# Reading side-chain replacements in a nanobody against an autophagy-related protein

The target is an autophagy-related protein from Steinernema, or possibly one domain of it.

Target sequence: MLGPYPKRAMYKKSFQESRNFADRRVQFQRVQQSNPDKVPVIIERYAGETALPEMDSCQFLVHADTTLSQLIYLVRVRLQLTPSQALMLYVNNAMVSSSTTIRRVQRDFANEDGFVYITYASQSAFG

Starting nanobody, numbered sequentially rather than by an antibody scheme: DVQLQASGGGSVQAGGSLRLSCVASQNVLSFPSMGWYRQVPGSQRERVALIMGGISNAAGSVEGRFTISRDNAKNSIYLQMNNLKPEDSAVYYCRADRSRPYWGQGTQVTVSS

Structure prediction before any mutation:
């Protein structure tokens, strides 16, 4: 049995869906040049997520030495989550060790446009 | 006692840029978060950008155009405002959070078409 579907008419396009590659590349280069000690990161809610709030913006600058475990904590604070609310982060739809720094994530997993793409969800979302 | 001094406002043509500064009377690292807010008369204050620990982020209404930064040596945060639009006209306030919120006095930004 399926409950009521989410309101599809107000579907918000993702960062990649709303911007072409050339524009994303130019934006990345400008931001990175201005912020050499930080990593430009796109953080978005998993499209199927129903329990966690959505943020009104997705573009973050993350200090390069920040680990994924530290990022999880900071995203929890940004979303004002209670201790009982679960939060998982996925880099390119896959889990990465929480001890990995965002600098290493950028080196190993950045998109061709330069951005690191992270999705958050309250439970296992990707296969 | 925490004092925040905001400056850098002024008048600019649409499409222009401004850089706001906020100097704190105490070490900026002592605040878990700092940010910029703006207010148009008759409306509530709107968060524009936040810097918290190792992350920073601008609000959706100004995403891609505004960037918050922090300079620990100068005990300051900044707001770089690019591609300004008339709807960005407001009084801009810096805020620092610790045991409670602390507010600066504000600086006026006026963008004309």
């Amino acid at each position: 049995m399926l409950g009521p579907y989410p309101k599809r008419a107000m579907y918000k396009k993702s960062f990649q869906e709303s911007r072409n590659f050339a524009d994303r590349r130019v934006q990345f280069q400008r931001v990175q040049q201005s912020n050499p000690d930080k990593v430009p990161v796109i953080i978005e809610r998993y499209a199927g997520e129903t329990a966690l709030p959505e943020m009104d913006s997705c573009q973050f600058l993350v200090h390069a030495d920040t680990t994924l475990s530290q990022l999880i904590y900071l995203v929890r604070v940004r979303l004002q989550l209670t201790p009982s609310q679960a939060l998982m982060l996925y880099v390119n739809n896959a889990m990465v060790s929480s001890s990995t720094t965002i600098r290493r994530v950028q080196r190993d997993f950045a998109n061709e446009d330069g951005f690191v793409y992270i999705t958050y969800a309250s439970q296992s979302a990707f296969g | 006692d925490v004092q925040l001094q905001a400056s850098g406002g002024g008048s600019v043509q649409a499409g222009g840029s401004l850089r706001l500064s906020c100097v704190a009377s105490q070490n900026v690292l002592s605040f878990p978060s700092m940010g910029w807010y703006r207010q148009v008369p008759g409306s509530q204050r709107e968060r524009v950008a936040l810097i918290m620990g190792g992350i920073s982020n601008a609000a959706g209404s100004v995403e891609g155009r505004f960037t918050i930064s922090r300079d620990n040596a100068k005990n300051s945060i900044y707001l770089q405002m690019n591609n300004l639009k008339p709807e960005d006209s407001a009084v801009y306030y810096c805020r620092a959070d610790r045991s409670r919120p602390y507010w600066g006095q504000g600086t006026q930004v006026t963008v004309s078409s």

All structures and binding outcomes here are computed predictions, not laboratory measurements.

## Round 1

Problem: The starting design is the baseline. What does Gly54→Ala, in the binder's CDR2 loop, do?

Solution: The modelled interaction gets much weaker. Ala54 keeps the backbone hydrogen bond with target His63, but binder Asn57 loses hydrogen bonds to target Gln59 and Arg78, and binder Gly60 loses its bond to target Asp56. The added methyl may shift the loop.

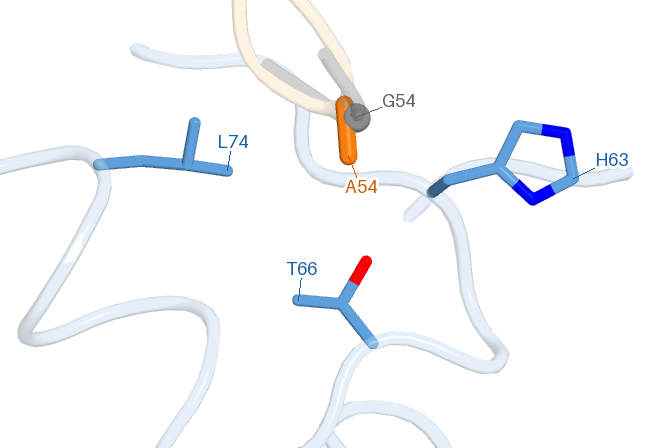
Gly54→Ala, with the old side chain in gray, the new one in orange and target His63, Thr66 and Leu74 in blue. Only one of the repeated predictions is pictured each time, with dashes for its possible hydrogen bonds; the description keeps to bonds found in a majority of the models.

## Round 2

Problem: How does Gly54→Leu fare at the same binder position?

Solution: The calculation strongly disfavors it. No reliable binding geometry emerges, so contacts cannot explain the result. A nonpolar side chain may be a poor match beside target His63 and Thr66.

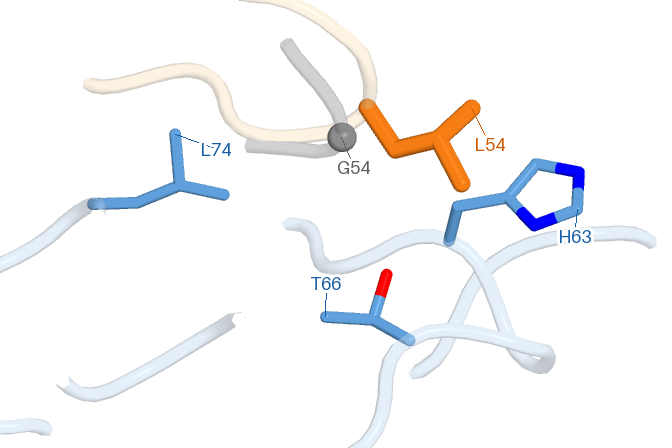
Gly54→Leu, overlaid on the baseline pose near target His63, Thr66 and Leu74.

## Round 3

Problem: What follows from Ala58→Val, further along CDR2?

Solution: It is computed to be highly unfavorable. Val58 still hydrogen-bonds through its backbone to target Ser57, but binder Gly60 lets go of target Asp56. Branching next to the backbone may distort this stretch.

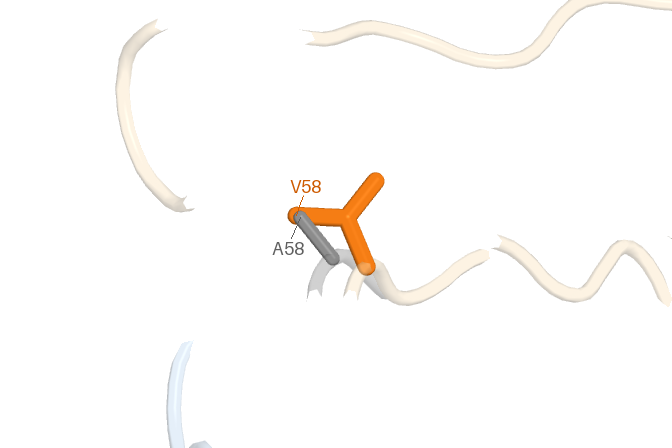
Ala58→Val, with no target residue near enough to be drawn.

## Round 4

Problem: What is the effect of Met52→Leu in CDR2?

Solution: The modelled interaction gets stronger, and Leu52 joins the baseline. Both side chains rest against Leu74, Val77 and Arg78 on a target helix, so the partners alone do not explain the gain. Leucine, being less flexible, may cover this largely greasy surface at a lower entropic cost.

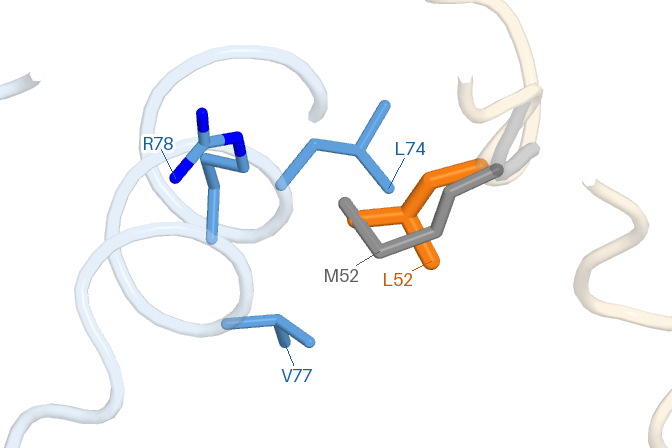
Met52→Leu beside target Leu74, Val77 and Arg78.

## Round 5

Problem: With Leu52 in place, how does the CDR2 replacement Asn57→Thr perform?

Solution: Predicted binding falls sharply, and the complex cannot be placed with confidence. Binder Asn57 lies against target Phe60 and hydrogen-bonds to target Ser57, Arg78 and the Gln59 backbone. Threonine is also polar, but probably too short to reach across this site.

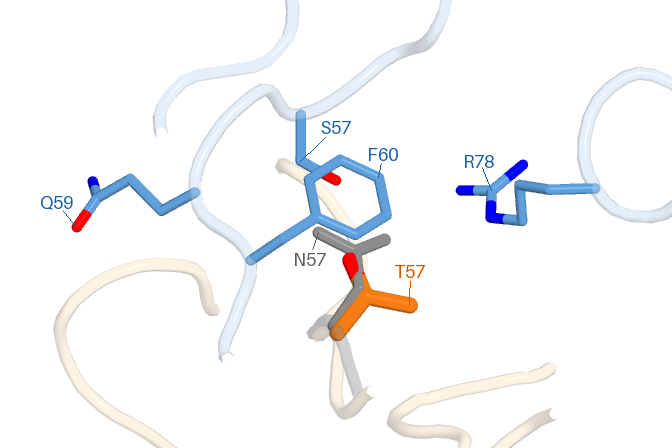
Asn57→Thr, overlaid on the baseline pose near target Ser57, Gln59, Phe60 and Arg78.

## Round 6

Problem: What happens with Gly54→Asn in the binder?

Solution: The calculation favors it, and Asn54 is carried forward. It keeps glycine's backbone bond with target His63, adds packing against His63 and Thr66, and hydrogen-bonds to Thr66. The position evidently has room for a side chain, and the polar amide may supply what alanine and leucine lack.

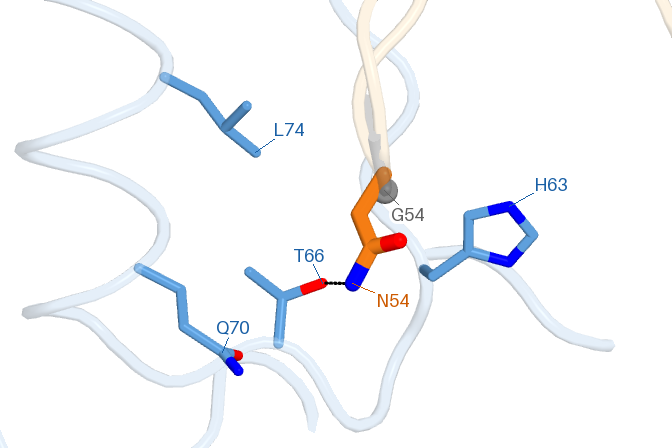
Gly54→Asn among target His63, Thr66, Gln70 and Leu74.

## Round 7

Problem: The baseline now holds Leu52 and Asn54. What does Ser56→Tyr in CDR2 do?

Solution: The modelled interaction strengthens, so Tyr56 enters the baseline. Serine offers only a backbone pairing with Leu61, on a target strand. Tyrosine preserves it, lies against target Lys38, Leu61 and His63, and hydrogen-bonds to His63. A broad ring with a polar tip seems to suit this mixed surface.

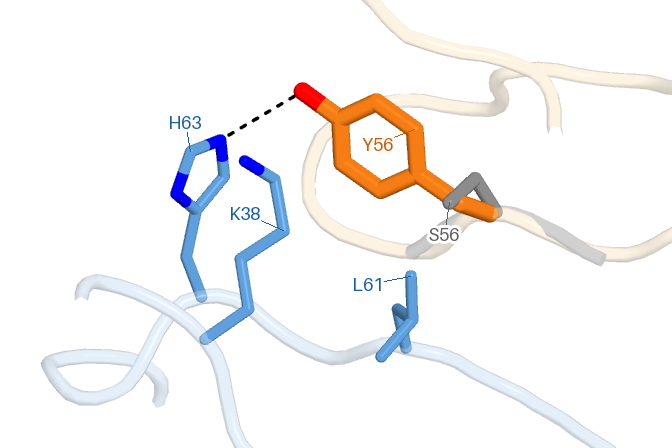
Ser56→Tyr beside target Lys38, Leu61 and His63.

## Round 8

Problem: How does Leu50→Trp, near the start of CDR2, compare with the baseline?

Solution: It is computed to be very unfavorable, and no dependable pose results. Binder Leu50 only grazes target Arg78, so lost contacts explain little. The large indole may crowd the neighboring loop.

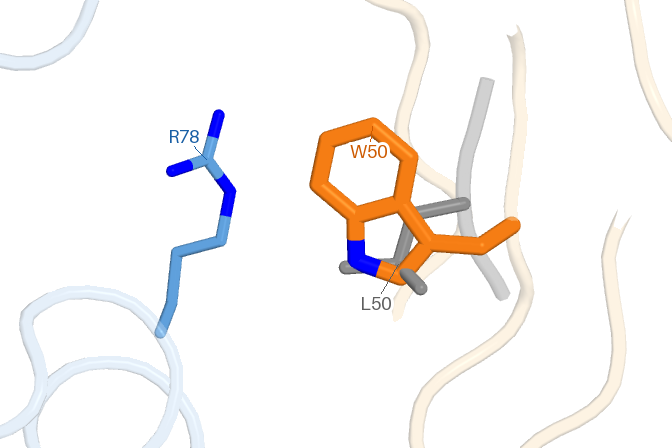
Leu50→Trp beside target Arg78.

## Round 9

Problem: What comes of Ala59→Leu at the far end of CDR2?

Solution: The modelled interaction gets far weaker, with the binder's placement left uncertain. Ala59 just brushes Asp56 and Ser57 in a target loop. That polar spot may have little use for a larger hydrophobic group.

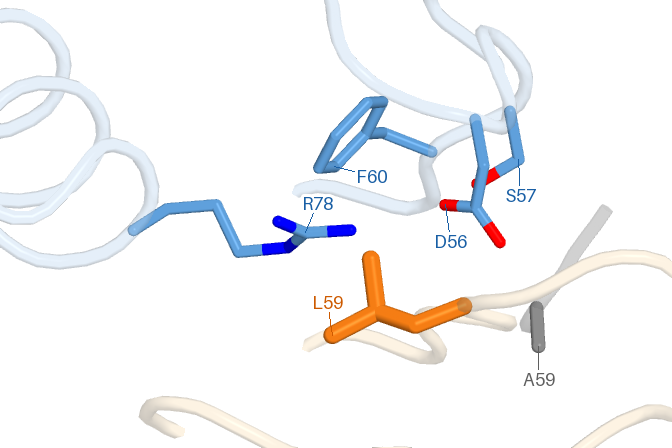
Ala59→Leu, overlaid on the baseline pose near target Asp56, Ser57, Phe60 and Arg78.

## Round 10

Problem: How does the binder respond to Asn57→Tyr?

Solution: Predicted binding is essentially unchanged, and the baseline keeps Asn57. Tyrosine gives up the hydrogen bonds to target Ser57 and Gln59, but retains the Phe60 contact and the Arg78 bond while also packing against Arg78. The extra packing plausibly offsets the lost bonds, using a reach that threonine lacks.

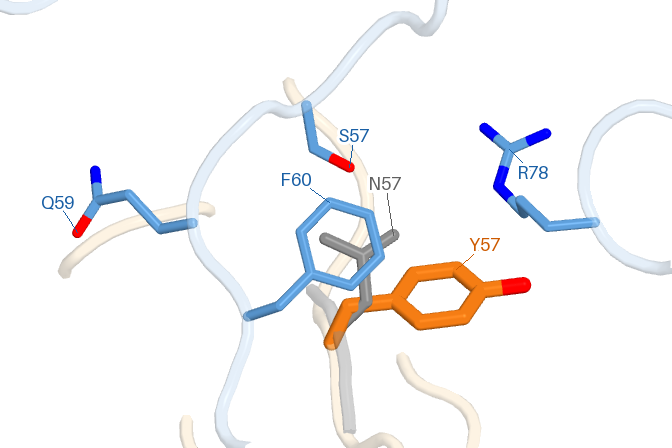
Asn57→Tyr among target Ser57, Gln59, Phe60 and Arg78.

## Round 11

Problem: What does Tyr56→Arg do in the binder?

Solution: The calculation strongly disfavors it and settles on no trustworthy pose. Arginine removes the ring that covers target Leu61 and His63 and would bring a positive charge near target Lys38. Since even serine is tolerated here, repulsion is a plausible contributor.

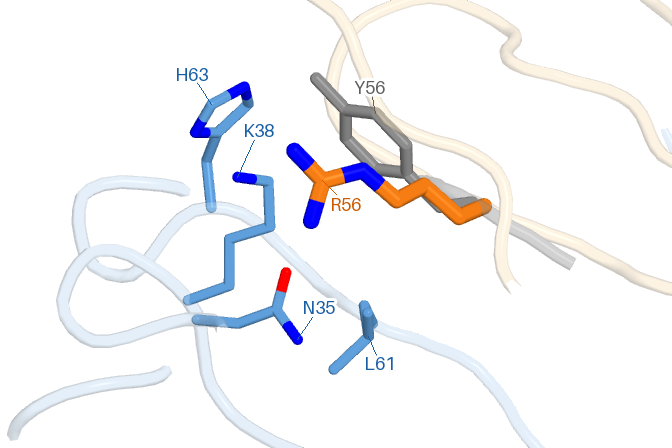
Tyr56→Arg, overlaid on the baseline pose near target Asn35, Lys38, Leu61 and His63.

## Round 12

Problem: How does Ile55→Thr, in the middle of CDR2, fare?

Solution: The modelled interaction weakens greatly, and the docking becomes uncertain. Binder Ile55 nestles against target Phe60, Val62 and Leu74, between strand and helix. Threonine is similarly branched, but would likely underfill this hydrophobic pocket and bury a hydroxyl.

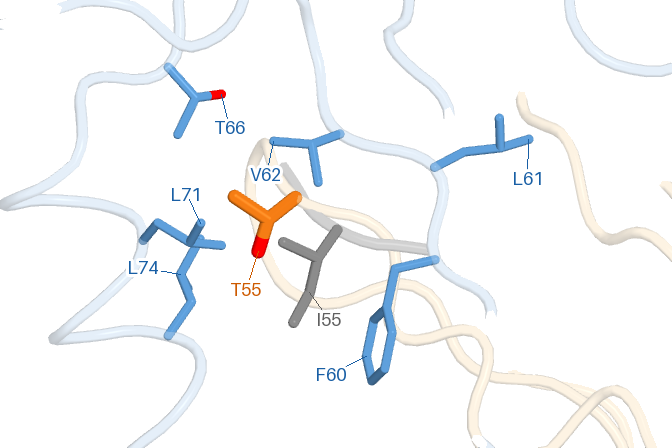
Ile55→Thr, overlaid on the baseline pose near target Phe60, Val62, Leu71 and Leu74.

## Round 13

Problem: What is the outcome of Ala59→Phe in the binder?

Solution: It is computed to be highly unfavorable. The ring packs against target Asp56, Ser57 and Arg78, and binder Arg47 gains a salt bridge to Asp56. However, binder Asn57 loses its bond to the target Gln59 backbone, and binder Gly60 its bond to Asp56. The bulk seems to displace contacts worth more than those it adds.

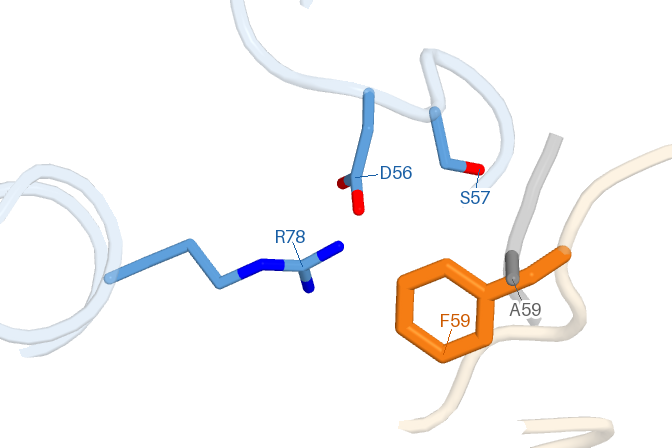
Ala59→Phe beside target Asp56, Ser57 and Arg78.

## Round 14

Problem: What does Leu50→His do in the binder?

Solution: Predicted binding drops steeply. Like leucine, histidine makes only glancing contact with target Arg78. Binder Leu52 regains a contact with target Leu74 that has lapsed in the baseline, but binder Tyr56 slips off target Leu61 and binder Asn57 loses its bond to target Gln59. Leu50 may therefore matter mainly by supporting the loop.

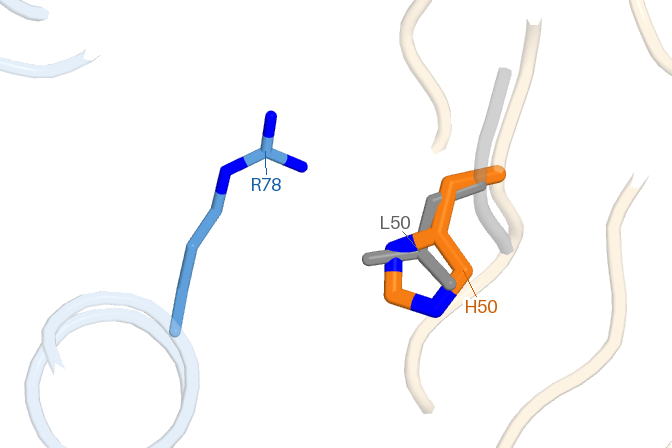
Leu50→His beside target Arg78.

## Round 15

Problem: How does Ala59→Ile in the binder compare with the baseline?

Solution: The calculation disfavors it by a wide margin and finds no convincing arrangement. As with leucine and phenylalanine, hydrophobic bulk appears ill suited to the space beside target Asp56 and Ser57.

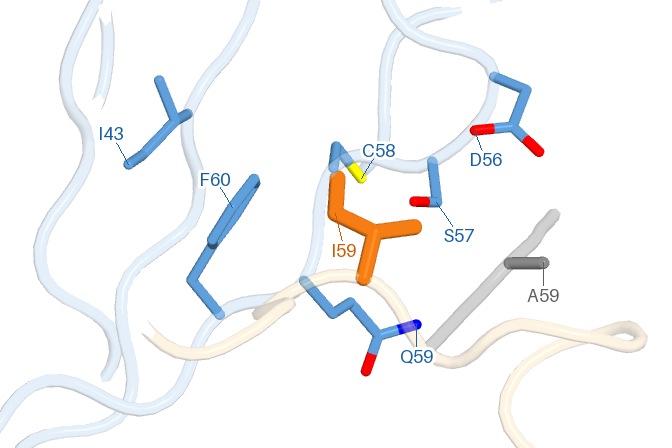
Ala59→Ile, overlaid on the baseline pose near target Asp56, Ser57, Gln59 and Phe60.

## Round 16

Problem: What follows from Ala58→Tyr in the binder?

Solution: The modelled interaction gets much weaker. Tyr58 trades the backbone bond to target Ser57 for one with Gln59 and leans on target Leu61, while binder Arg47 forms a salt bridge with target Asp56. Meanwhile, binder Tyr56 loses both its packing and its hydrogen bond with target His63. The bond from binder Gly60 to Asp56 also breaks, as it does with valine, suggesting that larger residues here unsettle their neighbors.

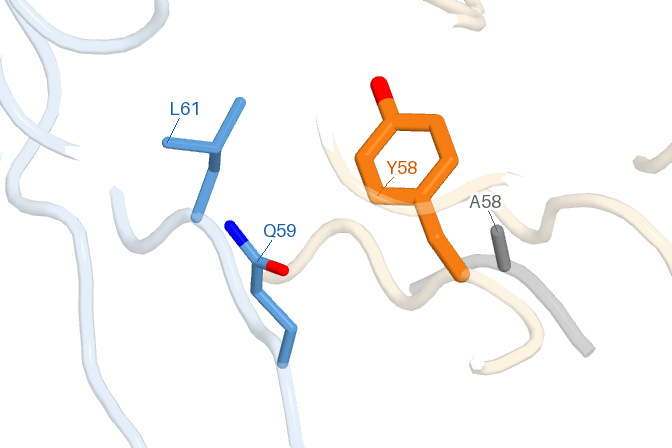
Ala58→Tyr beside target Gln59 and Leu61.

## Round 17

Problem: What is the effect of Ile55→Tyr in the binder?

Solution: It is computed to be strongly unfavorable, with no well-defined pose. Tyrosine is probably too large for the pocket formed by target Phe60, Val62 and Leu74, and like threonine it brings a hydroxyl into nonpolar surroundings.

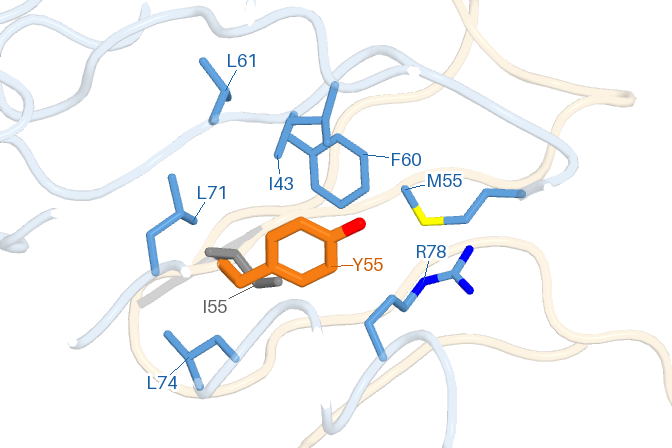
Ile55→Tyr, overlaid on the baseline pose near target Ile43, Phe60, Leu71, Leu74 and Arg78.

## Round 18

Problem: How does Asn54→Met in the binder perform?

Solution: The calculation strongly disfavors it, and the binding mode is unresolved. Methionine cannot reproduce the amide's hydrogen bond to target Thr66. Together with alanine and leucine, it suggests that this position rejects nonpolar side chains.

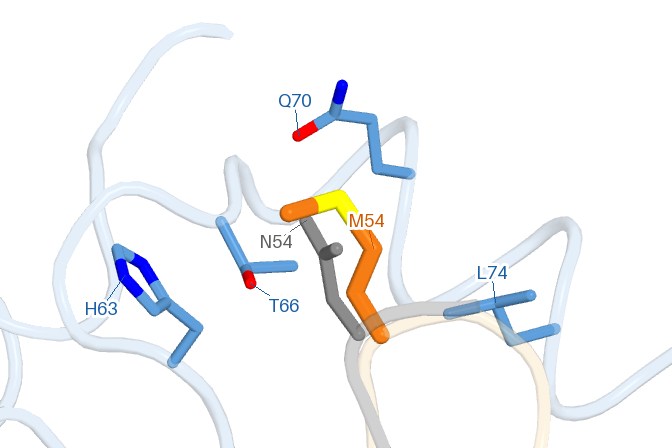
Asn54→Met among target His63, Thr66, Gln70 and Leu74.

## What the predictions favor against this target

The best design carries Met52→Leu + Gly54→Asn + Ser56→Tyr. Its modelled interaction is much stronger than the starting design's, and its interface is confidently predicted.

Final sequence: DVQLQASGGGSVQAGGSLRLSCVASQNVLSFPSMGWYRQVPGSQRERVALILGNIYNAAGSVEGRFTISRDNAKNSIYLQMNNLKPEDSAVYYCRADRSRPYWGQGTQVTVSS

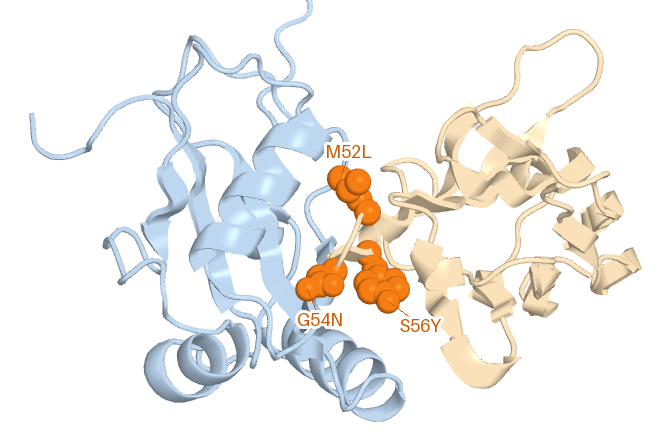
The final complex, with the target in pale blue, the binder in pale orange and side chains that differ from the start as orange spheres.

CDR2 carries most of the interface, pairing through its backbone with the target strand at Leu61 and His63. The predictions favor aliphatic side chains facing the target helix: binder Ile55 in the pocket of Phe60, Val62 and Leu74, and binder Leu52 against Val77 and Arg78.

Around that core, they favor side chains that both pack and hydrogen-bond. Binder Asn54 engages target Thr66, and binder Tyr56 covers target Lys38, Leu61 and His63. Binder position 57 needs to reach target Phe60 and Arg78, which asparagine and tyrosine do about equally well. Framework residues Gly60 and Glu63 extend the interface along target Asp56 to Gln59.

The predictions disfavor nonpolar side chains at binder position 54, smaller or larger hydroxyl-bearing ones at 55, arginine at 56 and threonine at 57. They also favor leaving Leu50, Ala58 and Ala59 alone: rings at 50 and added bulk at 58 or 59 fare poorly, even when new contacts appear.